A minibinder against Treponema RecX

The target was the regulatory protein RecX from Treponema sp., possibly a single domain of it. The site combined an exposed β-strand with neighbouring helices and loops.

Target sequence: MEITAVSGPSFFLRSIYLSHVKIEEITEGASFADECEEDIVNAGLCFAAEQKALDYLNRSEQYRKGLTSKLMAKGFDKFSIEKALDYLEGKKYLDDRRFARIWLNNRRITHAEGRLKLMNELAARGIKKEFIKEALDEFFEENSEEEICMRAYRKCMKTKKTQEKTIAYLLKNGFALKLITETGKLYATEK

Starting 64-residue binder: MLKELLKIARKNPYDPDNPALYREAAKAVLKLFPSRGSVEIREDPDGDIILKFTIRPTEEDIEE

Computed backbone of the complex, before any changes:
Amino acid sequence: MEITAVSGPSFFLRSIYLSHVKIEEITEGASFADECEEDIVNAGLCFAAEQKALDYLNRSEQYRKGLTSKLMAKGFDKFSIEKALDYLEGKKYLDDRRFARIWLNNRRITHAEGRLKLMNELAARGIKKEFIKEALDEFFEENSEEEICMRAYRKCMKTKKTQEKTIAYLLKNGFALKLITETGKLYATEK
Amino acid sequence: MLKELLKIARKNPYDPDNPALYREAAKAVLKLFPSRGSVEIREDPDGDIILKFTIRPTEEDIEE
């Protein structure tokens, strides 16, 4: 059991969220002009946004664009969000590179999707091109796109689909035409 | 006025679920800071600097 003395209202900020005010200027008895007051208030809001972002991150992996949307929905301004997420990225709590790898790994078991579709879905999430390429290269090194495409091709042909319908379906699922054509040639020779 | 401010700040001074209230509480705290304010400098586990702004209550505030 802990006994706590009553204290008045308080709020917190990180020194790195201050844009203009220096820590040395924040002393007992100090007064602040409007621009300095606004700097301190904004730094406090950055800290609040950071704490809310950590609540989300503690529950699951997040990508920056998605976390931004969630914080906007909570009423945080764009400045506070960007400052907080920059800090959390620097600490590696938020990491789109890591998110892309986890996201792809979760889809490999139940989906027959080609490189182009997976690339587009990660791009729609605002993940940088270099992170997407890196994650896809790693993913398909362990999960041959040729084998995935062949498995999907065989399944389409068994369900009474024509070669034309099979090609159209696989294009829609993100396989490149060159790969589908090569797959079809191999399928024909296996007979 | 101060009573309402104390209610806002006491509920959760860094509650991230209501940024508009947090903003108003912070503004009010800073207006009172010259006469009744204190600041505490802390380090988090990573060594990053955090400041805590606190307003000392008066006897009138405590009675309420």
């Amino acid at each position: 059991m802990e006994i706590t003395a009553v204290s008045g209202p308080s709020f917190f900020l990180r020194s790195i969220y201050l844009s203009h005010v220096k820590i040395e200027e924040i002393t007992e008895g100090a007064s602040f002009a409007d621009e300095c007051e606004e700097d301190i208030v904004n730094a406090g809001l950055c800290f609040a946004a950071e704490q809310k972002a950590l609540d989300y991150l503690n529950r699951s992996e997040q990508y920056r664009k998605g976390l931004t949307s969630k914080l906007m929905a909570k009423g945080f301004d764009k400045f506070s969000i960007e400052k907080a997420l920059d800090y959390l990225e620097g600490k590696k709590y938020l990491d789109d590179r890591r998110f892309a790898r986890i996201w792809l790994n979760n889809r490999r078991i139940t989906h027959a999707e080609g490189r182009l579709k997976l690339m587009n879905e990660l791009a729609a999430r605002g993940i940088k091109k270099e992170f997407i390429k890196e994650a896809l290269d790693e993913f398909f090194e362990e999960n041959s796109e040729e084998e995935i495409c062949m498995r999907a091709y065989r399944k389409c042909m068994k369900t009474k689909k024509t070669q034309e319908k099979t090609i159209a379906y696989l294009l829609k699922n993100g396989f490149a035409l060159k790969l589908i054509t090569e797959t079809g040639k191999l399928y024909a020779t296996e007979k | 006025m101060l009573k309402e401010l104390l209610k806002i700040a006491r509920k959760n001074p860094y509650d991230p679920d209501n940024p508009a209230l947090y903003r108003e509480a912070a503004k009010a705290v800073l207006k009172l800071f010259p006469s009744r304010g204190s600041v505490e400098i802390r380090e988090d586990p990573d060594g990053d600097i955090i400041l805590k702004f606190t307003i000392r209550p008066t006897e009138e505030d405590i009675e309420e």

All structures and binding effects here are model predictions, and none was measured. A script chose the mutations, all in the binder, and each variant was compared with the parent sequence, meaning the best design up to that point.

The first variant combined p.Pro19Glu in helix 2 with p.Ile55Val in strand 2, and computed binding stayed about level. Pro19 had rested against target Gly75 and Phe76, whereas the glutamate met target Leu45 and brought its negative charge near target Asp77. Val55 kept a backbone hydrogen bond to target Pro9 but lost the one to Gly8. Neither mutation was retained.

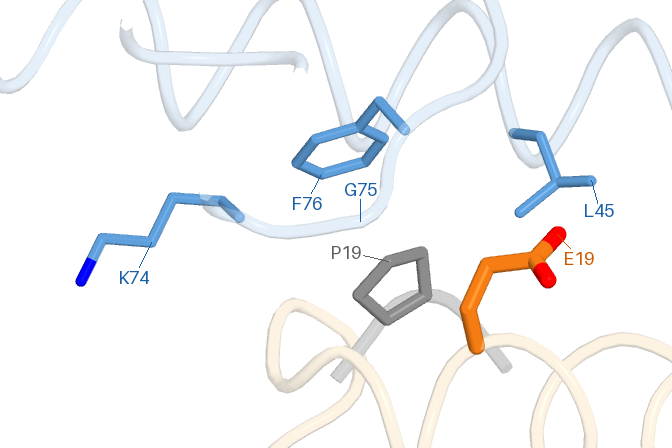
Close-up of p.Pro19Glu with target Leu45, Lys74, Gly75 and Phe76, showing the old side chain in gray, the new one in orange and target residues in blue. Here and below, any dashes link polar atoms that lie close in one sampled model; the description keeps to bonds found in a majority of the models.

With p.Pro16Asp and p.Ile41His, computed binding hardly moved. The loop proline had lain against target Lys52 and Phe76, while the aspartate only grazed target Lys52 and Lys74, forming no salt bridge. Position 41 in strand 1 remained at the fringe of target Ile23. The parent sequence stood.

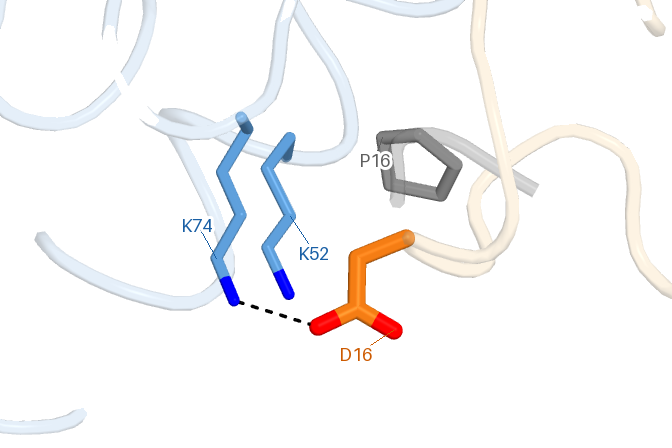
p.Pro16Asp near target Lys52 and Lys74, with the old binder overlaid on the new pose.

The strand 2 mutations p.Asp48Glu and p.Lys52Arg made no appreciable difference to computed binding and were dropped. Glu48 preserved the salt bridge to target Lys91 but gave up the hydrogen bond to Tyr87, while Arg52 added one to target Ser10. Both kept their charge, which may explain the tolerance.

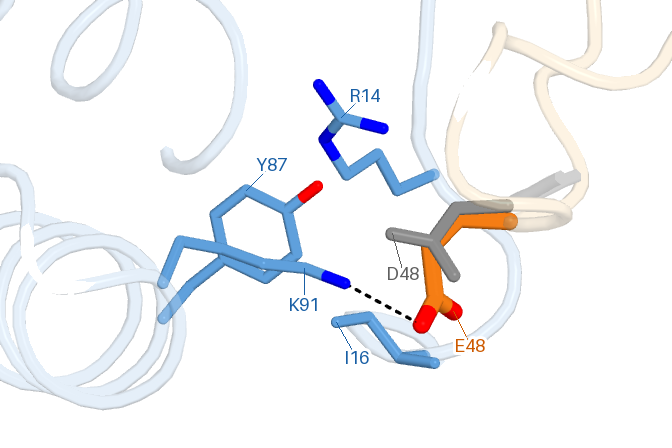
p.Asp48Glu with target Arg14, Ile16, Tyr87 and Lys91.

After p.Lys31Ile and p.Pro34Asn in helix 2, computed binding was much the same. Isoleucine could not sustain the lysine's salt bridge to target Glu37. Asn34 stayed against target Ala30 and Ser31 and added a hydrogen bond to the Gly29 backbone. These too were set aside.

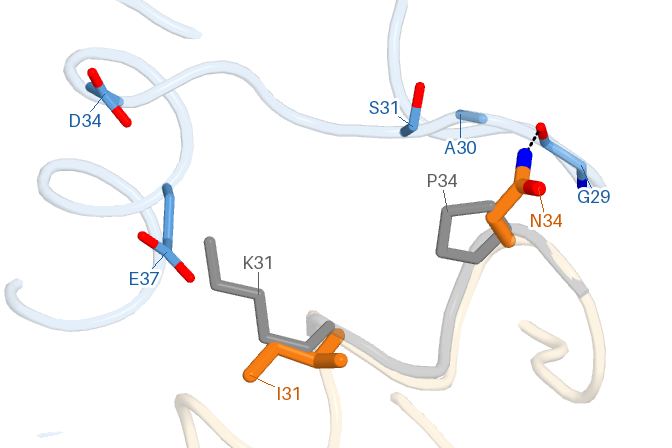
p.Lys31Ile and p.Pro34Asn with target Gly29, Ala30, Ser31 and Glu37.

The helix 2 pair p.Leu30Phe and p.Phe33Met sent computed binding down. Leu30 had touched target Phe11, Glu37 and Ile40, and the bulkier ring exchanged Phe11 for Phe32. Met33 only brushed target Gly29, abandoning the phenylalanine's contacts with target Thr27, Ala30 and Phe32. Binder Lys31 also lost its salt bridge. Poorer hydrophobic fit at either position could have been responsible, and both mutations were discarded.

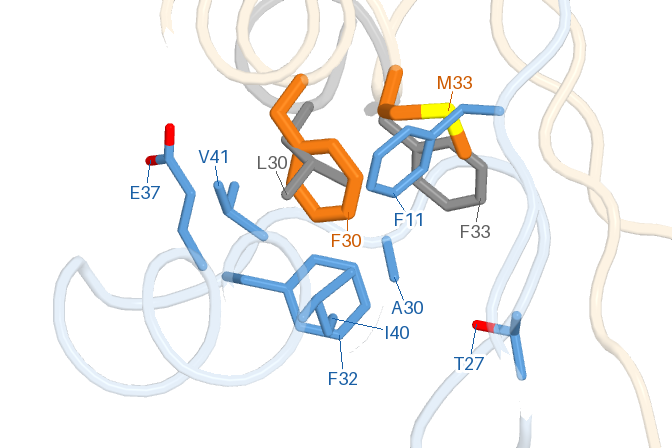
p.Leu30Phe and p.Phe33Met with target Phe11, Thr27, Ala30, Phe32, Glu37 and Ile40.

When p.Phe53Ile and p.Pro57Val were made in strand 2, computed binding went up. Ile53 kept the backbone hydrogen bond to target Phe11 and contact with Phe11 and Ile26, though it no longer reached Leu13 or Ile40. Pro57 had sat against target Ser7 and Gly8; valine touched Val6 and Gly8 and formed a backbone hydrogen bond with Val6. Unlike proline, valine has a backbone NH, and β-branched residues suit strands, so extended strand pairing was a plausible cause, although neither mutation was tested alone. Binder Asp17 also gained a salt bridge to target Lys74. This variant became the parent sequence.

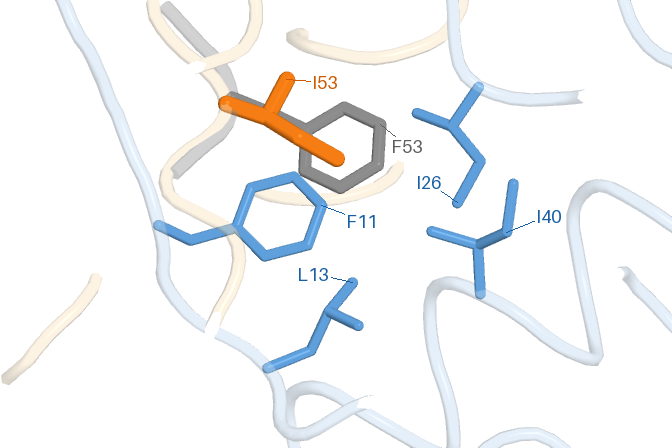
p.Phe53Ile with target Phe11, Leu13, Ile26 and Ile40.

For p.Phe33Trp with p.Gly37Asn, computed binding went down, and the parent sequence was kept. Tryptophan held none of the contacts Phe33 had made with target Thr27, Ala30 and Phe32, and binder Pro34 came away from target Ala30. Position 37 in strand 1 only skimmed the target loop around Glu28, before and after. As with methionine, losing the fit at position 33 was a likely cost, though replacing a flexible glycine may also have mattered.

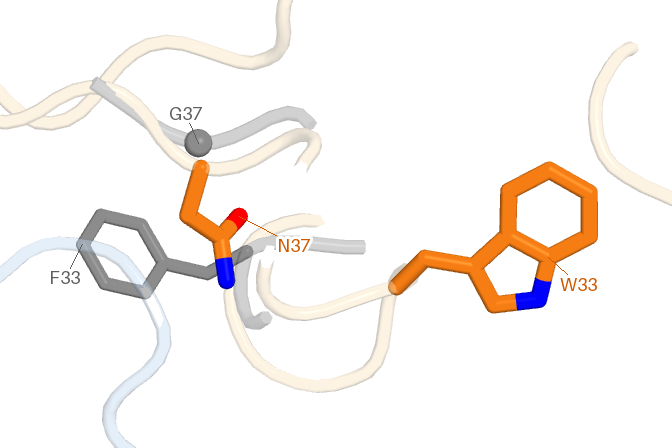
p.Phe33Trp and p.Gly37Asn, with the old binder overlaid on the new pose and no target residue near enough to draw.

Introducing p.Val29Ile in helix 2 and p.Thr54Ser in strand 2 raised computed binding. The longer Ile29 added target Ser10 to the valine's contacts with Pro9 and Phe11, while Ser54 largely withdrew from Ser10. Binder Ile53 now reached target Leu13, and Ile55 settled against target Pro9. Snugger packing around the target strand may have produced the gain, which could not be assigned to one mutation. Both were carried into the parent sequence.

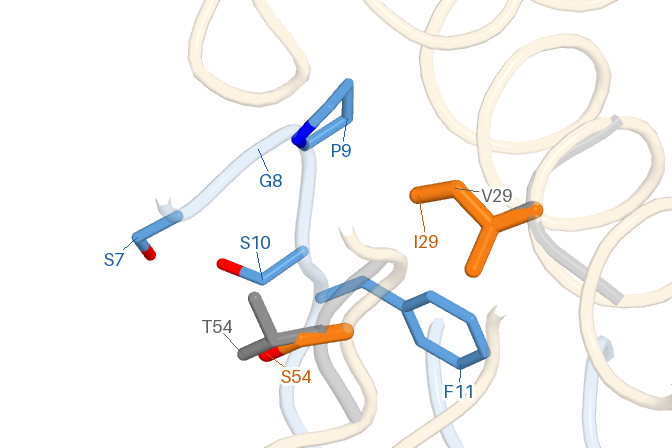
p.Val29Ile and p.Thr54Ser along target Ser7 to Phe11.

Pairing p.Glu43Arg with p.Ile55Val left computed binding essentially unchanged. Position 43 in strand 1 had no lasting contact with the target under either charge. Val55 lost its packing against target Pro9 but preserved the backbone hydrogen bonds to Gly8 and Pro9. Neither was adopted.

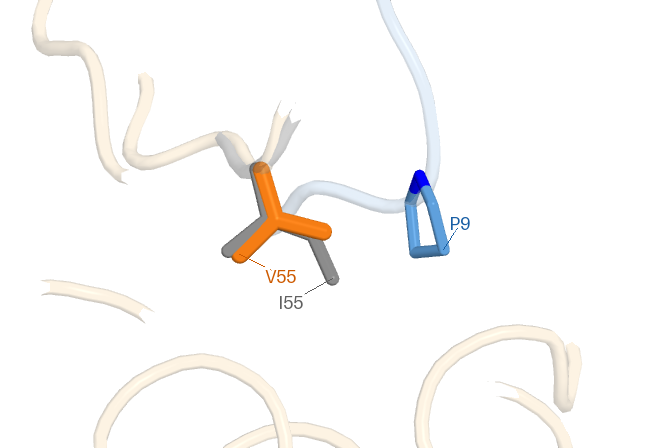
p.Ile55Val beside target Pro9.

With p.Leu30Tyr and p.Ile55Leu, computed binding went down sharply, and the variant was discarded. Tyr30 still touched target Phe32, Glu37 and Ile40 but lost Phe11, and the salt bridge from binder Lys31 disappeared, just as in the phenylalanine variant. Leu55 reproduced the isoleucine's contacts. This suggested that an aromatic ring fitted poorly at position 30, with a hydroxyl perhaps adding a burial penalty, although leucine's weaker preference for strands could have contributed at 55.

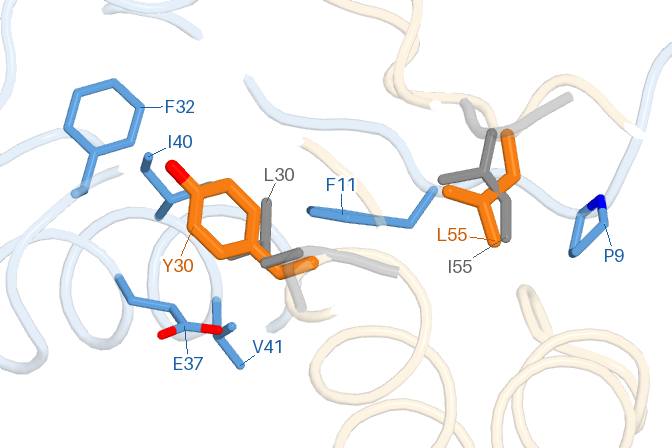
p.Leu30Tyr and p.Ile55Leu with target Pro9, Phe11, Phe32, Glu37 and Ile40.

Computed binding held steady under p.Ile55Val plus p.Ile62Leu. Here valine kept both the backbone bonds and the contact with target Pro9, and position 62 in helix 3 stayed clear of the target. The parent sequence remained in place.

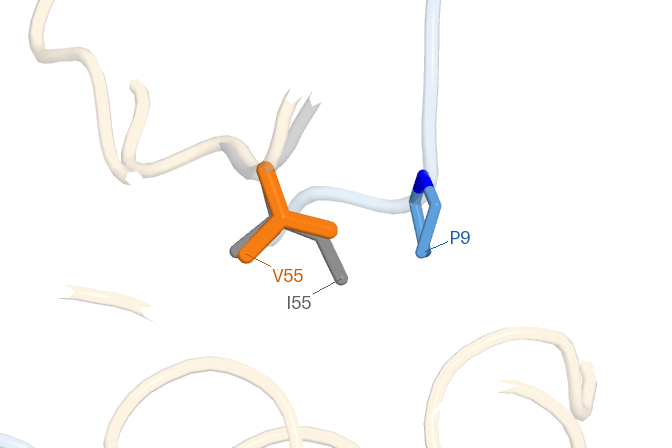
p.Ile55Val next to target Pro9.

The helix 2 mutations p.Tyr22Val and p.Arg23Met had little effect on computed binding and were not kept. Val22 still touched target Leu45 and Ala48 but lost Phe11, Gly44 and a hydrogen bond to the Phe12 backbone. Met23 preserved contact with target Val41 and Leu45, without the arginine's salt bridge to Glu38 or hydrogen bond to Asn42. Binder Tyr14 gained contact with target Phe11 and Phe47, possibly compensating.

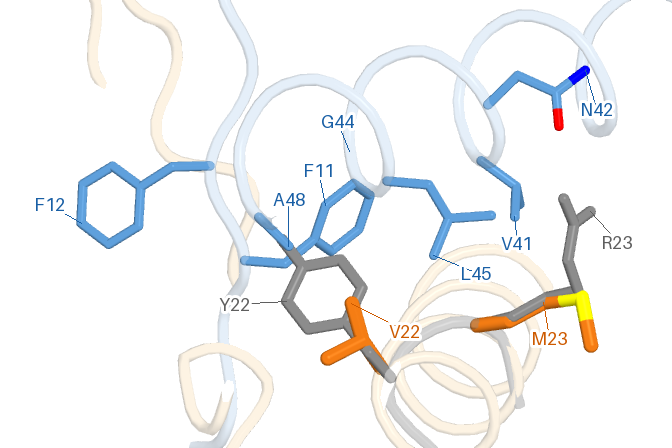
p.Tyr22Val and p.Arg23Met with target Phe11, Phe12, Val41, Asn42, Leu45 and Ala48.

A variant carrying p.Val39Asn and p.Asp46Asn also matched the parent sequence in computed binding, and did not replace it. In strand 1, Asn39 traded hydrophobic contact with target Ile26 for a hydrogen bond to its backbone, perhaps an even exchange. The loop residue Asn46 leaned on target Lys91, which the aspartate had scarcely reached.

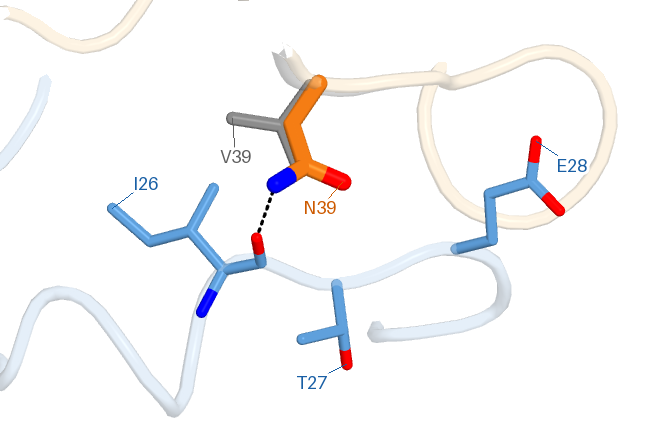
p.Val39Asn with target Ile26, Thr27 and Glu28.

Next came p.Ala9Ile and p.Asp17Trp, with no clear shift in computed binding. Ile9 in helix 1 touched target Pro9, as alanine had. In the loop, Trp17 gave up the salt bridge to target Lys74 and lay against Ala48, Gln51 and Lys52, while binder Arg23 lost its bridge to target Glu38. New surface contact may have offset the lost charge pairs. Both mutations were left behind.

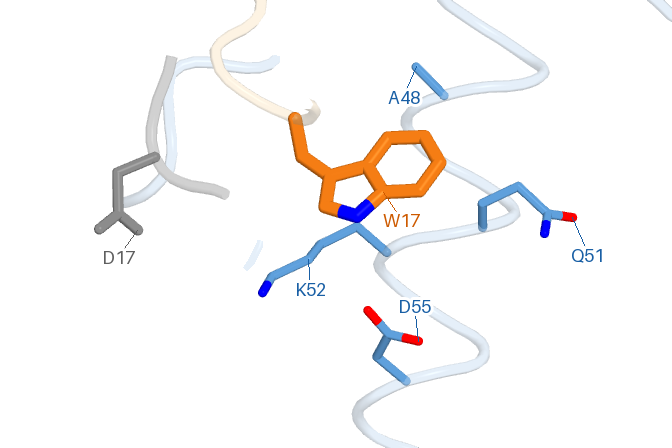
p.Asp17Trp with target Ala48, Gln51, Lys52 and Asp55, the old binder overlaid on the new pose.

Combining p.Asp15Asn with p.Tyr22Ala left computed binding about where it was. Loop position 15 stayed off the target. Ala22 shed nearly all the tyrosine's contacts, only grazing target Leu45, and binder Tyr14 again picked up target Phe11. The contacts did not fully explain why so large a truncation was tolerated. The parent sequence was retained.

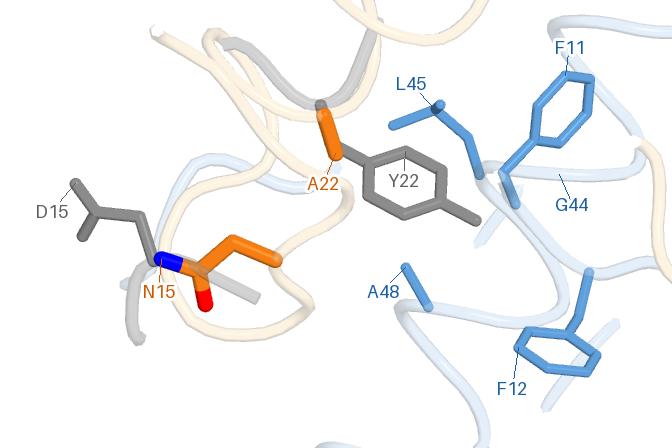
p.Tyr22Ala and p.Asp15Asn with target Phe11, Phe12, Gly44, Leu45 and Ala48.

For p.Ile50Met and p.Ile55Val, computed binding was again comparable, and neither was taken up. Met50 in strand 2 covered target Phe12, Arg14 and Phe47 as isoleucine had, suggesting room for either hydrophobic shape. Val55 maintained its contacts with target Gly8 and Pro9.

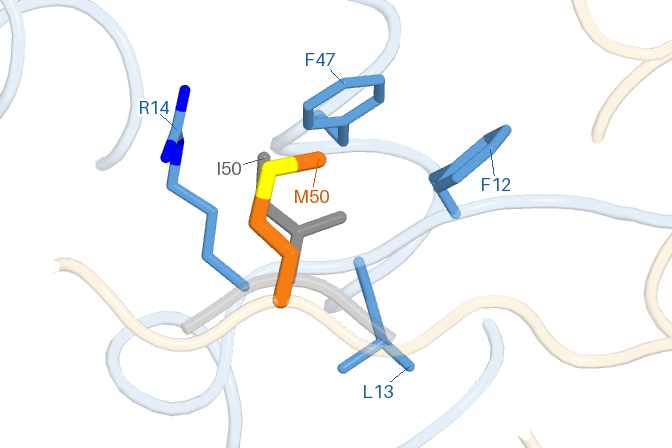
p.Ile50Met with target Phe12, Leu13, Arg14 and Phe47.

The best design overall carried p.Val29Ile, p.Phe53Ile, p.Thr54Ser and p.Pro57Val. Its computed binding was up on the starting design, and its interface was predicted with confidence.

Final sequence: MLKELLKIARKNPYDPDNPALYREAAKAILKLFPSRGSVEIREDPDGDIILKISIRVTEEDIEE

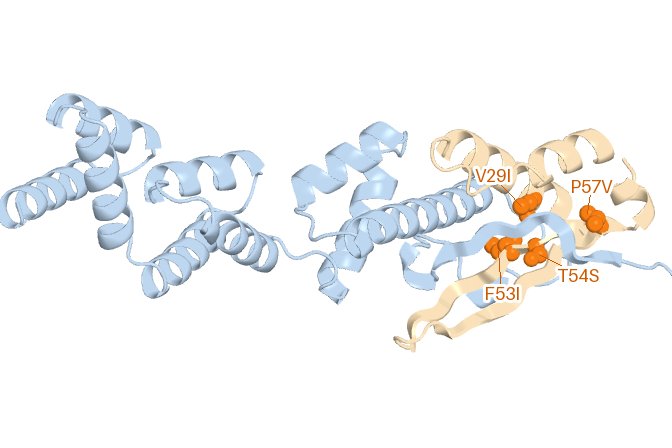
The whole final complex, with the target pale blue, the binder pale orange and side chains that differ from the start as orange spheres.

The predictions favored a binder strand paired along the target's exposed strand, with backbone hydrogen bonds from binder positions 49, 51, 53, 55 and 57 spanning target Ser15 to Val6. Isoleucine at 53 with valine, rather than proline, at 57 suited this arrangement. Position 55 accepted isoleucine or valine, and position 50 isoleucine or methionine. Beside the strand, the favored design placed aliphatic Ile29 and Leu30 against target Phe11, with serine at binder position 54, and Phe33 against target Thr27, Ala30 and Phe32. These preferences all came from paired mutations.

The changes to avoid, by the same predictions, were aromatic rings at binder position 30 and methionine or tryptophan at 33; leucine at 55 and asparagine at 37 remained doubtful. Binder Tyr22 and the salt bridges from Asp17, Arg23 and Lys31 proved replaceable in the variants tried, so the models favored preserving strand pairing and close hydrophobic fit over any one of those charge pairs.